Editing a minibinder against a retrotransposon gag domain protein

The target, a retrotransposon gag domain-containing protein from Austropuccinia psidii MF-1, has this sequence: MKAPDSFDGNKAYKLRGFIQSCQLIFQNDPANFFSDRNKVLYSTSFLTGRARKLIEPSCLLNNWQLFETQLFTLFGDHNEARKAEQELDNLRMKESGHVSFYIADFRSLMSIIGDWGERAYIHVYRRGLESRLLEQLASYPGSFDSLQELMDITFESDTRYHERQKEKGSHQEKKPPISGSNSSKPPQSSSSKKPYHRKNKKGKNS

The 71-residue starting binder is: SLARRIGRYLRVVRSQGLSQDDAVAHIVHNYRALAKADGKSVEEIRRLGQPYAERYLPPEVVRRVNEELAQ

Structure prediction before any mutation:
Amino acid sequence: MKAPDSFDGNKAYKLRGFIQSCQLIFQNDPANFFSDRNKVLYSTSFLTGRARKLIEPSCLLNNWQLFETQLFTLFGDHNEARKAEQELDNLRMKESGHVSFYIADFRSLMSIIGDWGERAYIHVYRRGLESRLLEQLASYPGSFDSLQELMDITFESDTRYHERQKEKGSHQEKKPPISGSNSSKPPQSSSSKKPYHRKNKKGKNS
Amino acid sequence: SLARRIGRYLRVVRSQGLSQDDAVAHIVHNYRALAKADGKSVEEIRRLGQPYAERYLPPEVVRRVNEELAQ
């Protein structure tokens, strides 16, 4: 497994790649990286120059998400934020995926983007949902003033949908591997990639 | 802009569900580091972040951050 290149804080465009390399290392060695402390210590060991001087790991050791966000706050630039905005604008649920992966990807991009305000995030979040979730939202009374409330509702709906699909007899025993950036604080805006479980079938044909 | 970067950071702090003590410690640390990174005074960083801090954080946390940075 290749160690990350060092990050000195002088080239903002290298920051996402550095974080991604660290996260791949965590994913491939979960016994060593079950804690955010070990993740922060490992990543800090590859900080050099300006980055090393500005990061004080003692304050961040228990929270990978804050460590990651602080790096983007200190060393990110406008171009990386704009790229993340375009990615968020294009983010969609795919296949019969679990909304939890969409939520994780959405939150990861929010951690890079400047503050848009709640209404803009709600608009973009809704646009990326599968139609089955949009139809269920259309039957909800009232509107949503909180992105967290909207995410919670879609997560509950998606969970019930997948439970019904499992009861209807899916026998696909493929366990998707966990990959990508969601090896840190999963409930925050971090994300991980994993293949989705099939859904939306009656179970069996007899 | 610098103010938007601070706002993004503070939004993330809110999402972590930290105790008030931990939130204050993280924000004070971030503001001091950001002041050094951008060559600005800590007070200037605090002023830029104040509208976002008021938007995202409990008033007690905002007050304590301001007190800590004034020392």

The site centers on a helical stretch of the target carrying L66, T69, Q70, T73 and L74, flanked by loops bearing N63 and D115. The binder's first two helices lie against this stretch, and its third reaches target D115. All structures and binding outcomes here are computed predictions, not measurements. Each design is made from, and compared with, the best so far, called the incumbent.

Design 1 makes the edit V13I in binder helix 1, where valine only grazes target L66. In the presence of V13I, predicted binding appears diminished. Isoleucine does pack against L66, but binder R4 and R8 lose contact with target G114 and S111, so the extra bulk may shift the helix.

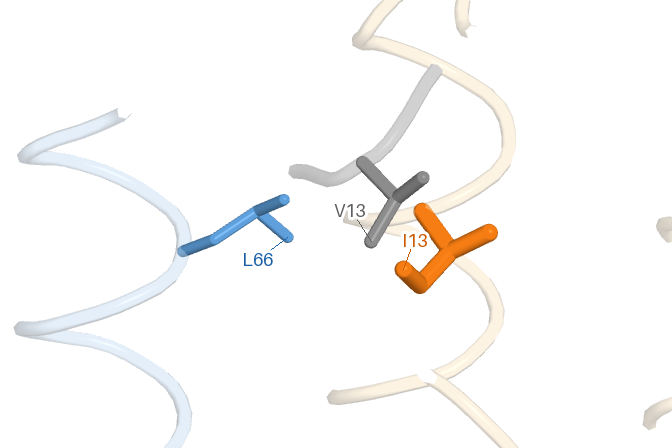
V13I beside target L66, with the old side chain gray, the new one orange and target residues blue. Throughout, dashed lines are the polar contacts of just the one model drawn; the text follows the consensus of the predictions, so the two can differ.

Design 2 combines R5Y, R11K and H29F. Binder R5 hydrogen-bonds to the backbone of target T73, R11 rests on target Y121, and H29, in helix 2, hydrogen-bonds to target Q70. Together, the changes sharply decrease predicted affinity. No reliable pose emerges. Losing the hydrogen bonds may matter, but the edits cannot be separated.

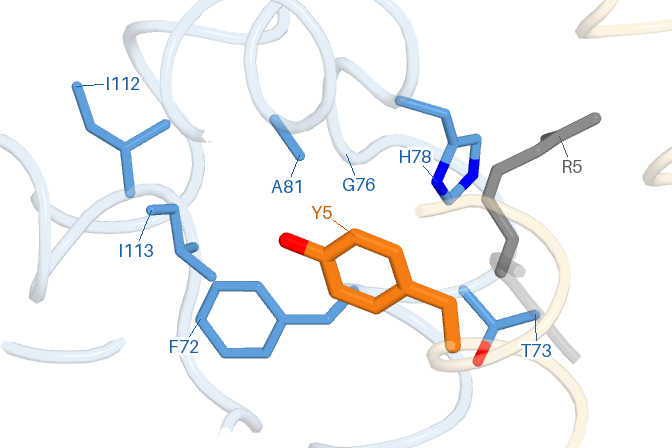
R5Y near target F72, T73 and H78.

Design 3 tries R11Y, H29K and A37E, again replacing the residues that meet target Y121 and Q70, plus an alanine whose backbone hydrogen-bonds to target R50. With these edits, the binder is expected to bind much less tightly. Its placement is uncertain, leaving no contacts to explain why.

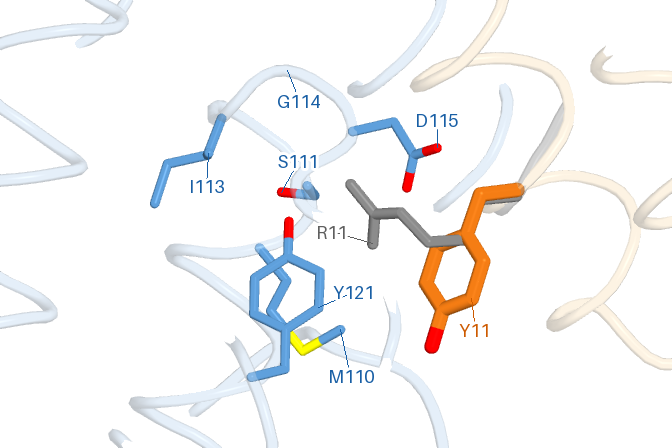
R11Y laid onto the earlier pose, near target G114, D115 and Y121.

Design 4 pairs A25E and L34P in helix 2. A25 has no steady contact, while L34 packs against target T73 and L74. Modelled binding appears greatly diminished. The glutamate reaches target C59, but the proline keeps only L74. Proline lacks a backbone NH and probably distorts the helix, though its effect is not isolated.

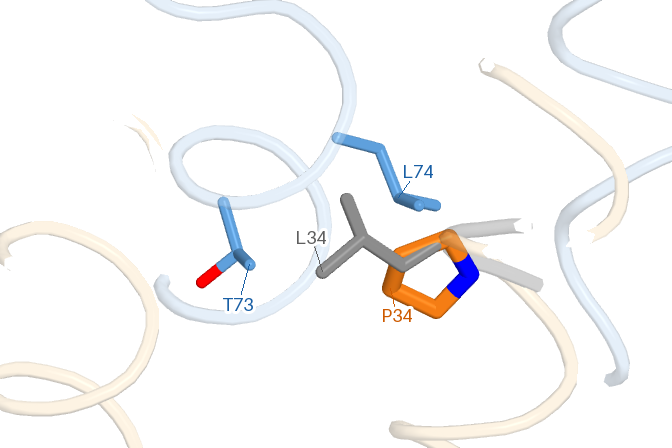
L34P beside target T73 and L74.

Design 5 applies A33D to an alanine resting on target L74. The change greatly decreases the binder's predicted affinity. Aspartate keeps that contact and hydrogen-bonds to target Q70, but the cost of crowding a charge against leucine likely outweighs the new bond.

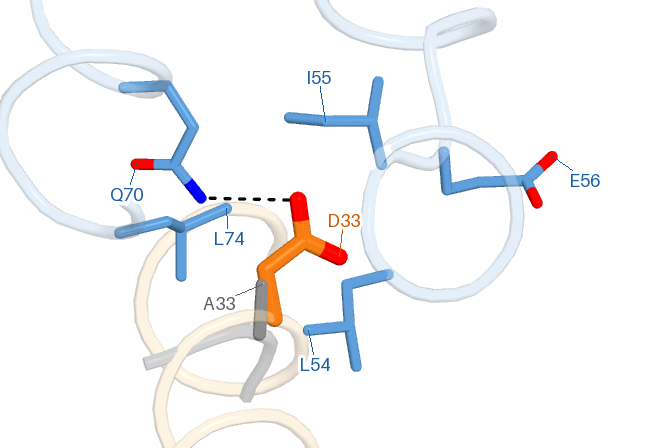
A33D near target L54, Q70 and L74.

Design 6 makes Y9F, removing the hydroxyl from a helix 1 tyrosine that lies against target T69. With Y9F, the binder is expected to bind more tightly, and this becomes the incumbent. The ring now packs against target L66 and Q70, and binder R11 gains hydrogen bonds to the backbone of target G114 and W116. The hydroxyl had no hydrogen-bond partner on the target, so shedding it plausibly lets the ring settle on a more hydrophobic spot.

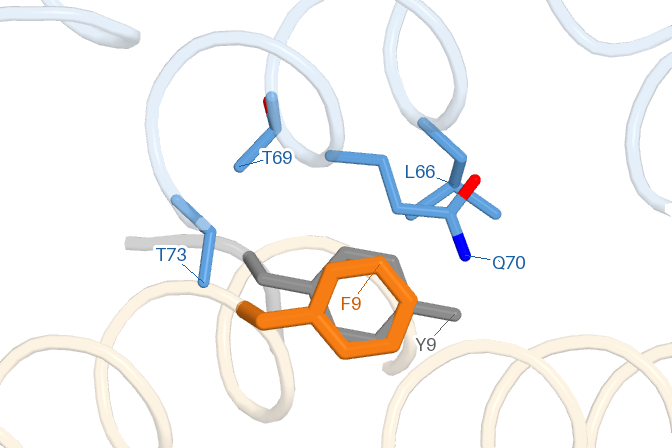
Y9F among target L66, T69, Q70 and T73.

Design 7 introduces V12N, where valine nestles against target Q65, L66 and T69. In its presence, predicted binding appears severely diminished. No dependable pose remains, probably because a polar amide is a poor substitute for valine's hydrophobic packing.

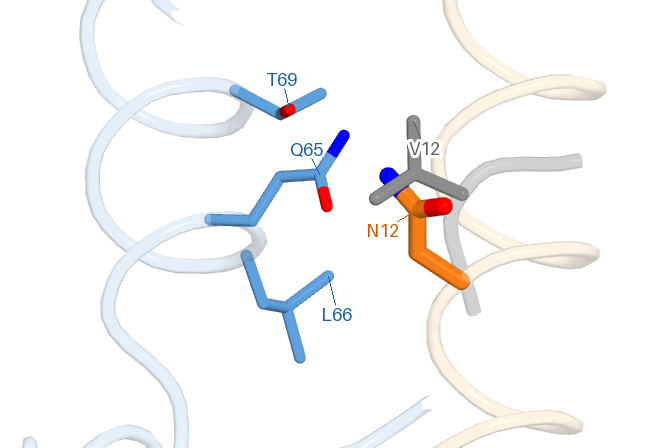
V12N facing target Q65, L66 and T69.

Design 8 combines A3E, F9Y and H29S. A3 has no steady contact, F9 meets target L66 and Q70, and H29 now lies against target P57, S58 and L61. The changes decrease predicted affinity. Tyrosine returns to target T69, serine only brushes target E56, and glutamate finds no lasting partner. This fits the preference for phenylalanine in design 6, although the shorter residue 29 may contribute.

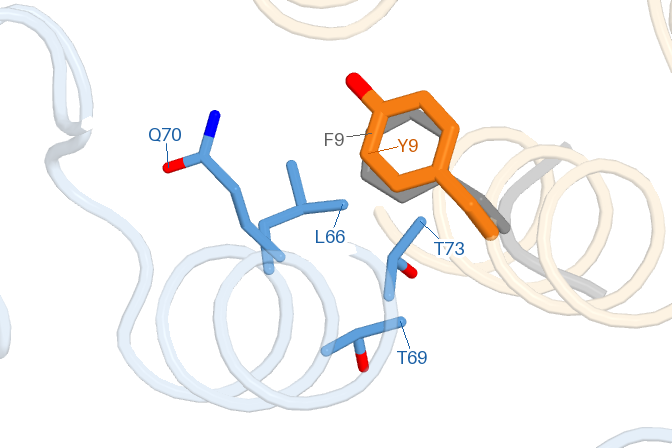
F9Y among target L66, T69, Q70 and T73.

Design 9 pairs L18K and N30D. Binder L18, in a loop, skims target N63 and L66, while N30 skims target Q70. With both edits, the binder is expected to bind far less tightly. The model cannot place it confidently; new charges bordering the hydrophobic patch may be costly.

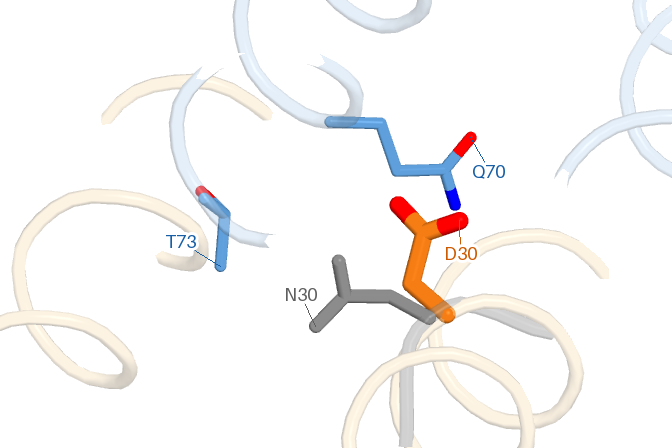
N30D laid onto the earlier pose, near target Q70 and T73.

Design 10 makes F9K, V12L and H26T, replacing three residues that all pack against target L66. Computed binding appears greatly diminished. There is no trustworthy pose to inspect, but trading two rings for a charged chain and a short polar group plausibly dismantles the packing around L66.

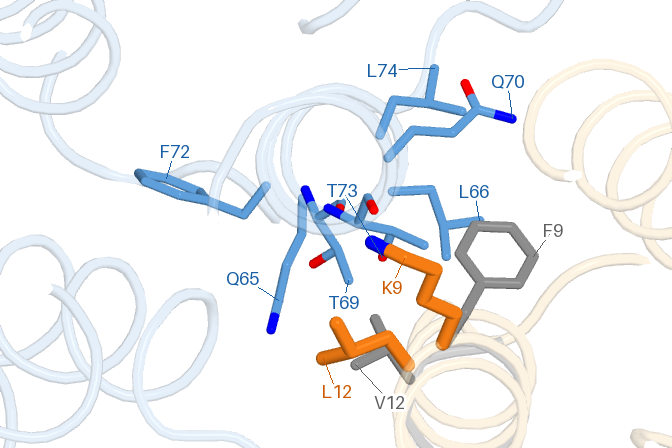
F9K and V12L laid onto the earlier pose, near target L66, T69 and Q70.

Design 11 tries Q16I and A33W. Binder Q16 hydrogen-bonds to target N63 and Q65, and A33 sits on target L74. The pair sharply decreases predicted affinity. The pose is unresolved. Isoleucine cannot make glutamine's hydrogen bonds and tryptophan may not fit, so either could be responsible.

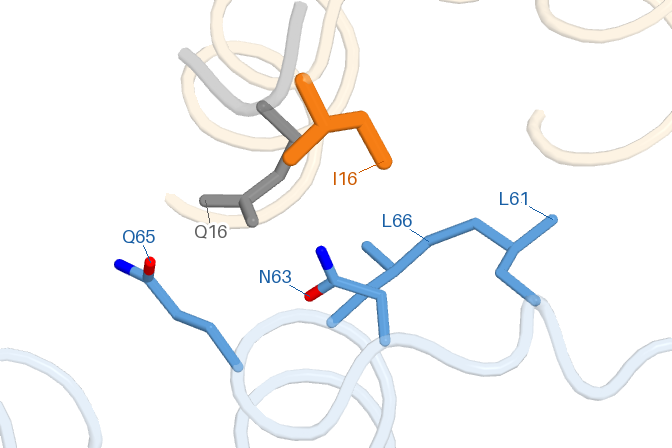
Q16I near target N63, Q65 and L66.

Design 12 combines R5Q, Q16V and H29L, at residues meeting the target's T73 backbone, N63 and Q65, and P57, S58 and L61, respectively. The binder is expected to bind much less tightly, and no convincing pose forms. As in design 11, the amide at position 16 is gone, a suggestive link rather than proof.

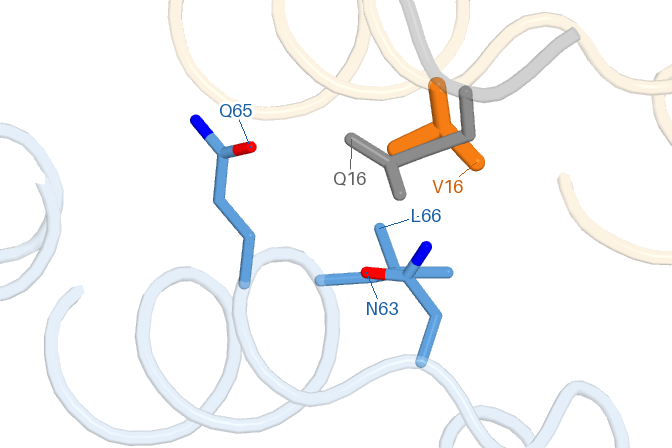
Q16V near target N63, Q65 and L66.

Design 13 makes H29N alone, replacing the ring that lies against target P57, S58 and L61. In its presence, modelled binding appears diminished. Asparagine touches target C59 and hydrogen-bonds to target Q70, while binder H26 moves from target L61 to L60. These rearrangements do not clearly explain the loss.

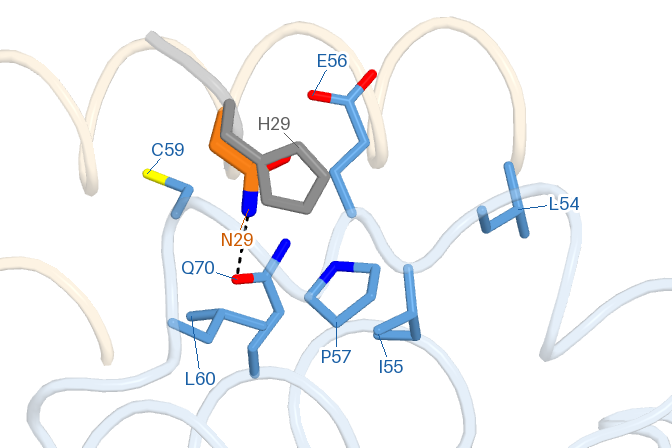
H29N near target P57, C59, L60 and Q70.

Design 14 applies A33K to the alanine on target L74. The change greatly decreases predicted affinity, leaving no reliable pose. Aspartate, lysine and, with another edit, tryptophan have all fared badly here, suggesting room only for something small and nonpolar.

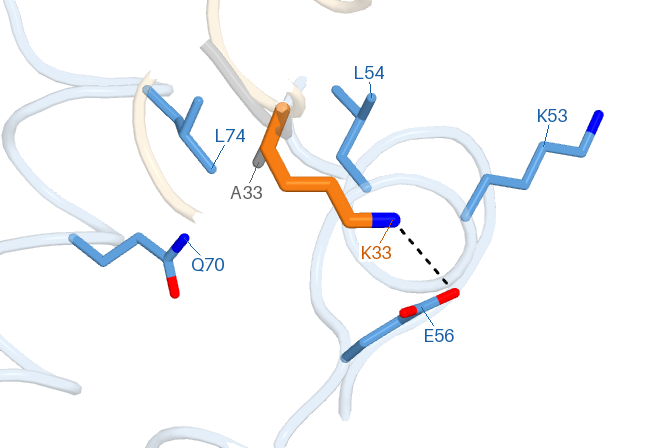
A33K near target K53, L54 and L74.

Design 15 pairs H26Y and N30L. Binder H26 packs against target L61 and L66, while N30 hardly reaches target Q70. With these edits, the binder is expected to bind more tightly, and both join Y9F in the incumbent. Tyrosine spreads across target L60, N63 and L66 and hydrogen-bonds to the N63 backbone. Leucine packs against target T73, and binder F9 adds target T69. Broader nonpolar contact probably helps, though the credit cannot be divided.

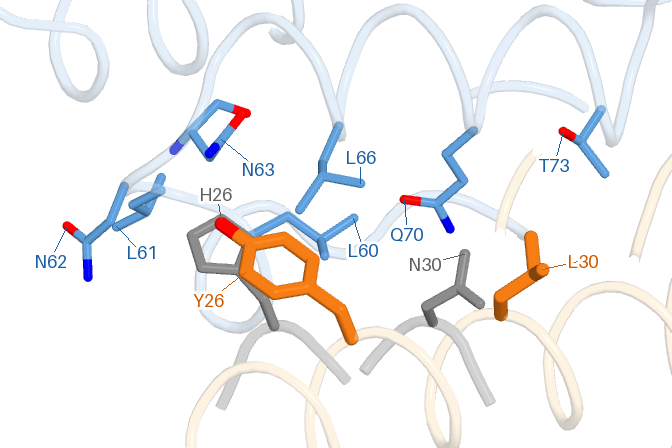
H26Y and N30L near target L60, N63, L66 and T73.

Design 16 combines I27T, H29N and E54R. Binder I27 and E54 have no steady target contact; H29 now touches target E56 and L60 and hydrogen-bonds to target Q70. Predicted binding appears enhanced, and all three edits enter the incumbent. N29 hydrogen-bonds to target S58 and packs against target L60, while binder R5 gains a hydrogen bond to target H78. T27 and R54 still lack steady contacts. Since H29N lost ground in design 13, either its new neighbors Y26 and L30 suit it better or the other edits help indirectly.

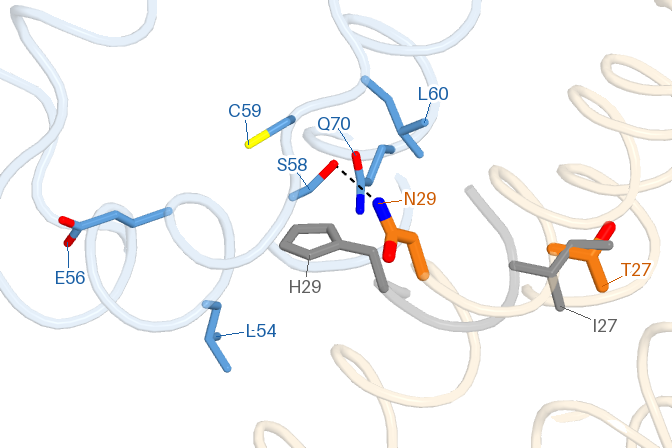
H29N and I27T near target S58, L60 and Q70.

Design 17 makes R8Y, Y26L and L30S. Binder R8 rests on target D115, Y26 hydrogen-bonds to target N62 and N63, and L30 covers target T73. The changes sharply decrease predicted affinity. The pose shifts: Y8 packs against target T69, M110, S111 and G114, L26 loses the tyrosine's hydrogen bonds, and S30 turns to target Q70. Binder R11 gains salt bridges to target D115 and E118, which apparently cannot offset the disturbed central packing.

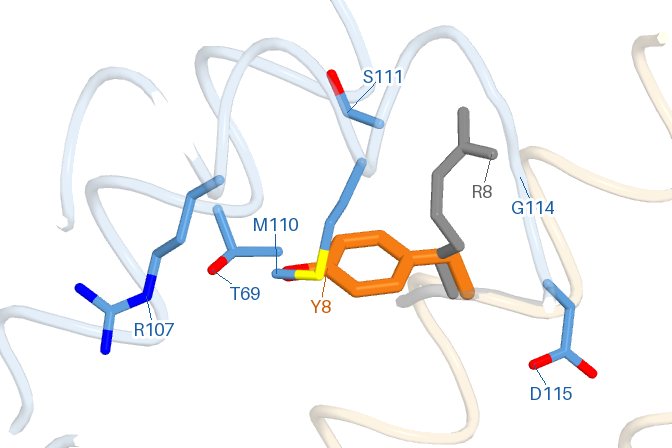
R8Y near target T69, M110, S111 and G114, with the old binder laid onto the new pose.

The best overall is design 16, carrying Y9F, H26Y, I27T, H29N, N30L and E54R. It is predicted to bind far better than the start, with a confidently modelled interface.

Its sequence is: SLARRIGRFLRVVRSQGLSQDDAVAYTVNLYRALAKADGKSVEEIRRLGQPYARRYLPPEVVRRVNEELAQ

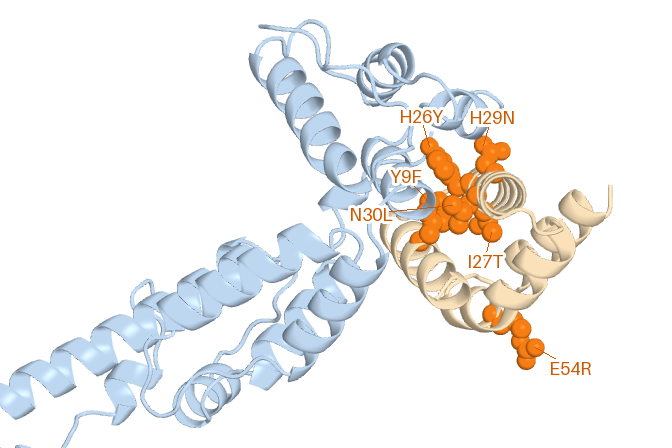
The final complex, with the target pale blue, the binder pale orange and side chains that differ from the start as orange spheres.

Against this target, the predictions favor hydrophobic cover over the helix from L66 to L74. On the binder, that means phenylalanine at 9, valines at 12 and 13, and alanine at 33, each supported by single edits. Tyrosine at 26 and leucine at 30 are favored as a pair, with L34 also covering target T73 and L74. Around this core, the best model uses polar groups: binder Q16 and Y26 bond to the target around N63, N29 to target S58, R5 to target T73 and H78, and R4 to target E85. Asparagine at 29 is favored only alongside other edits.

The predictions argue against a hydroxyl on the ring at 9, a polar residue at 12, extra bulk at 13 and charge at 33. Less certainly, they disfavor proline at 34 and losing the amide at 16. A new hydrogen bond or salt bridge does not by itself raise predicted affinity when the central packing suffers.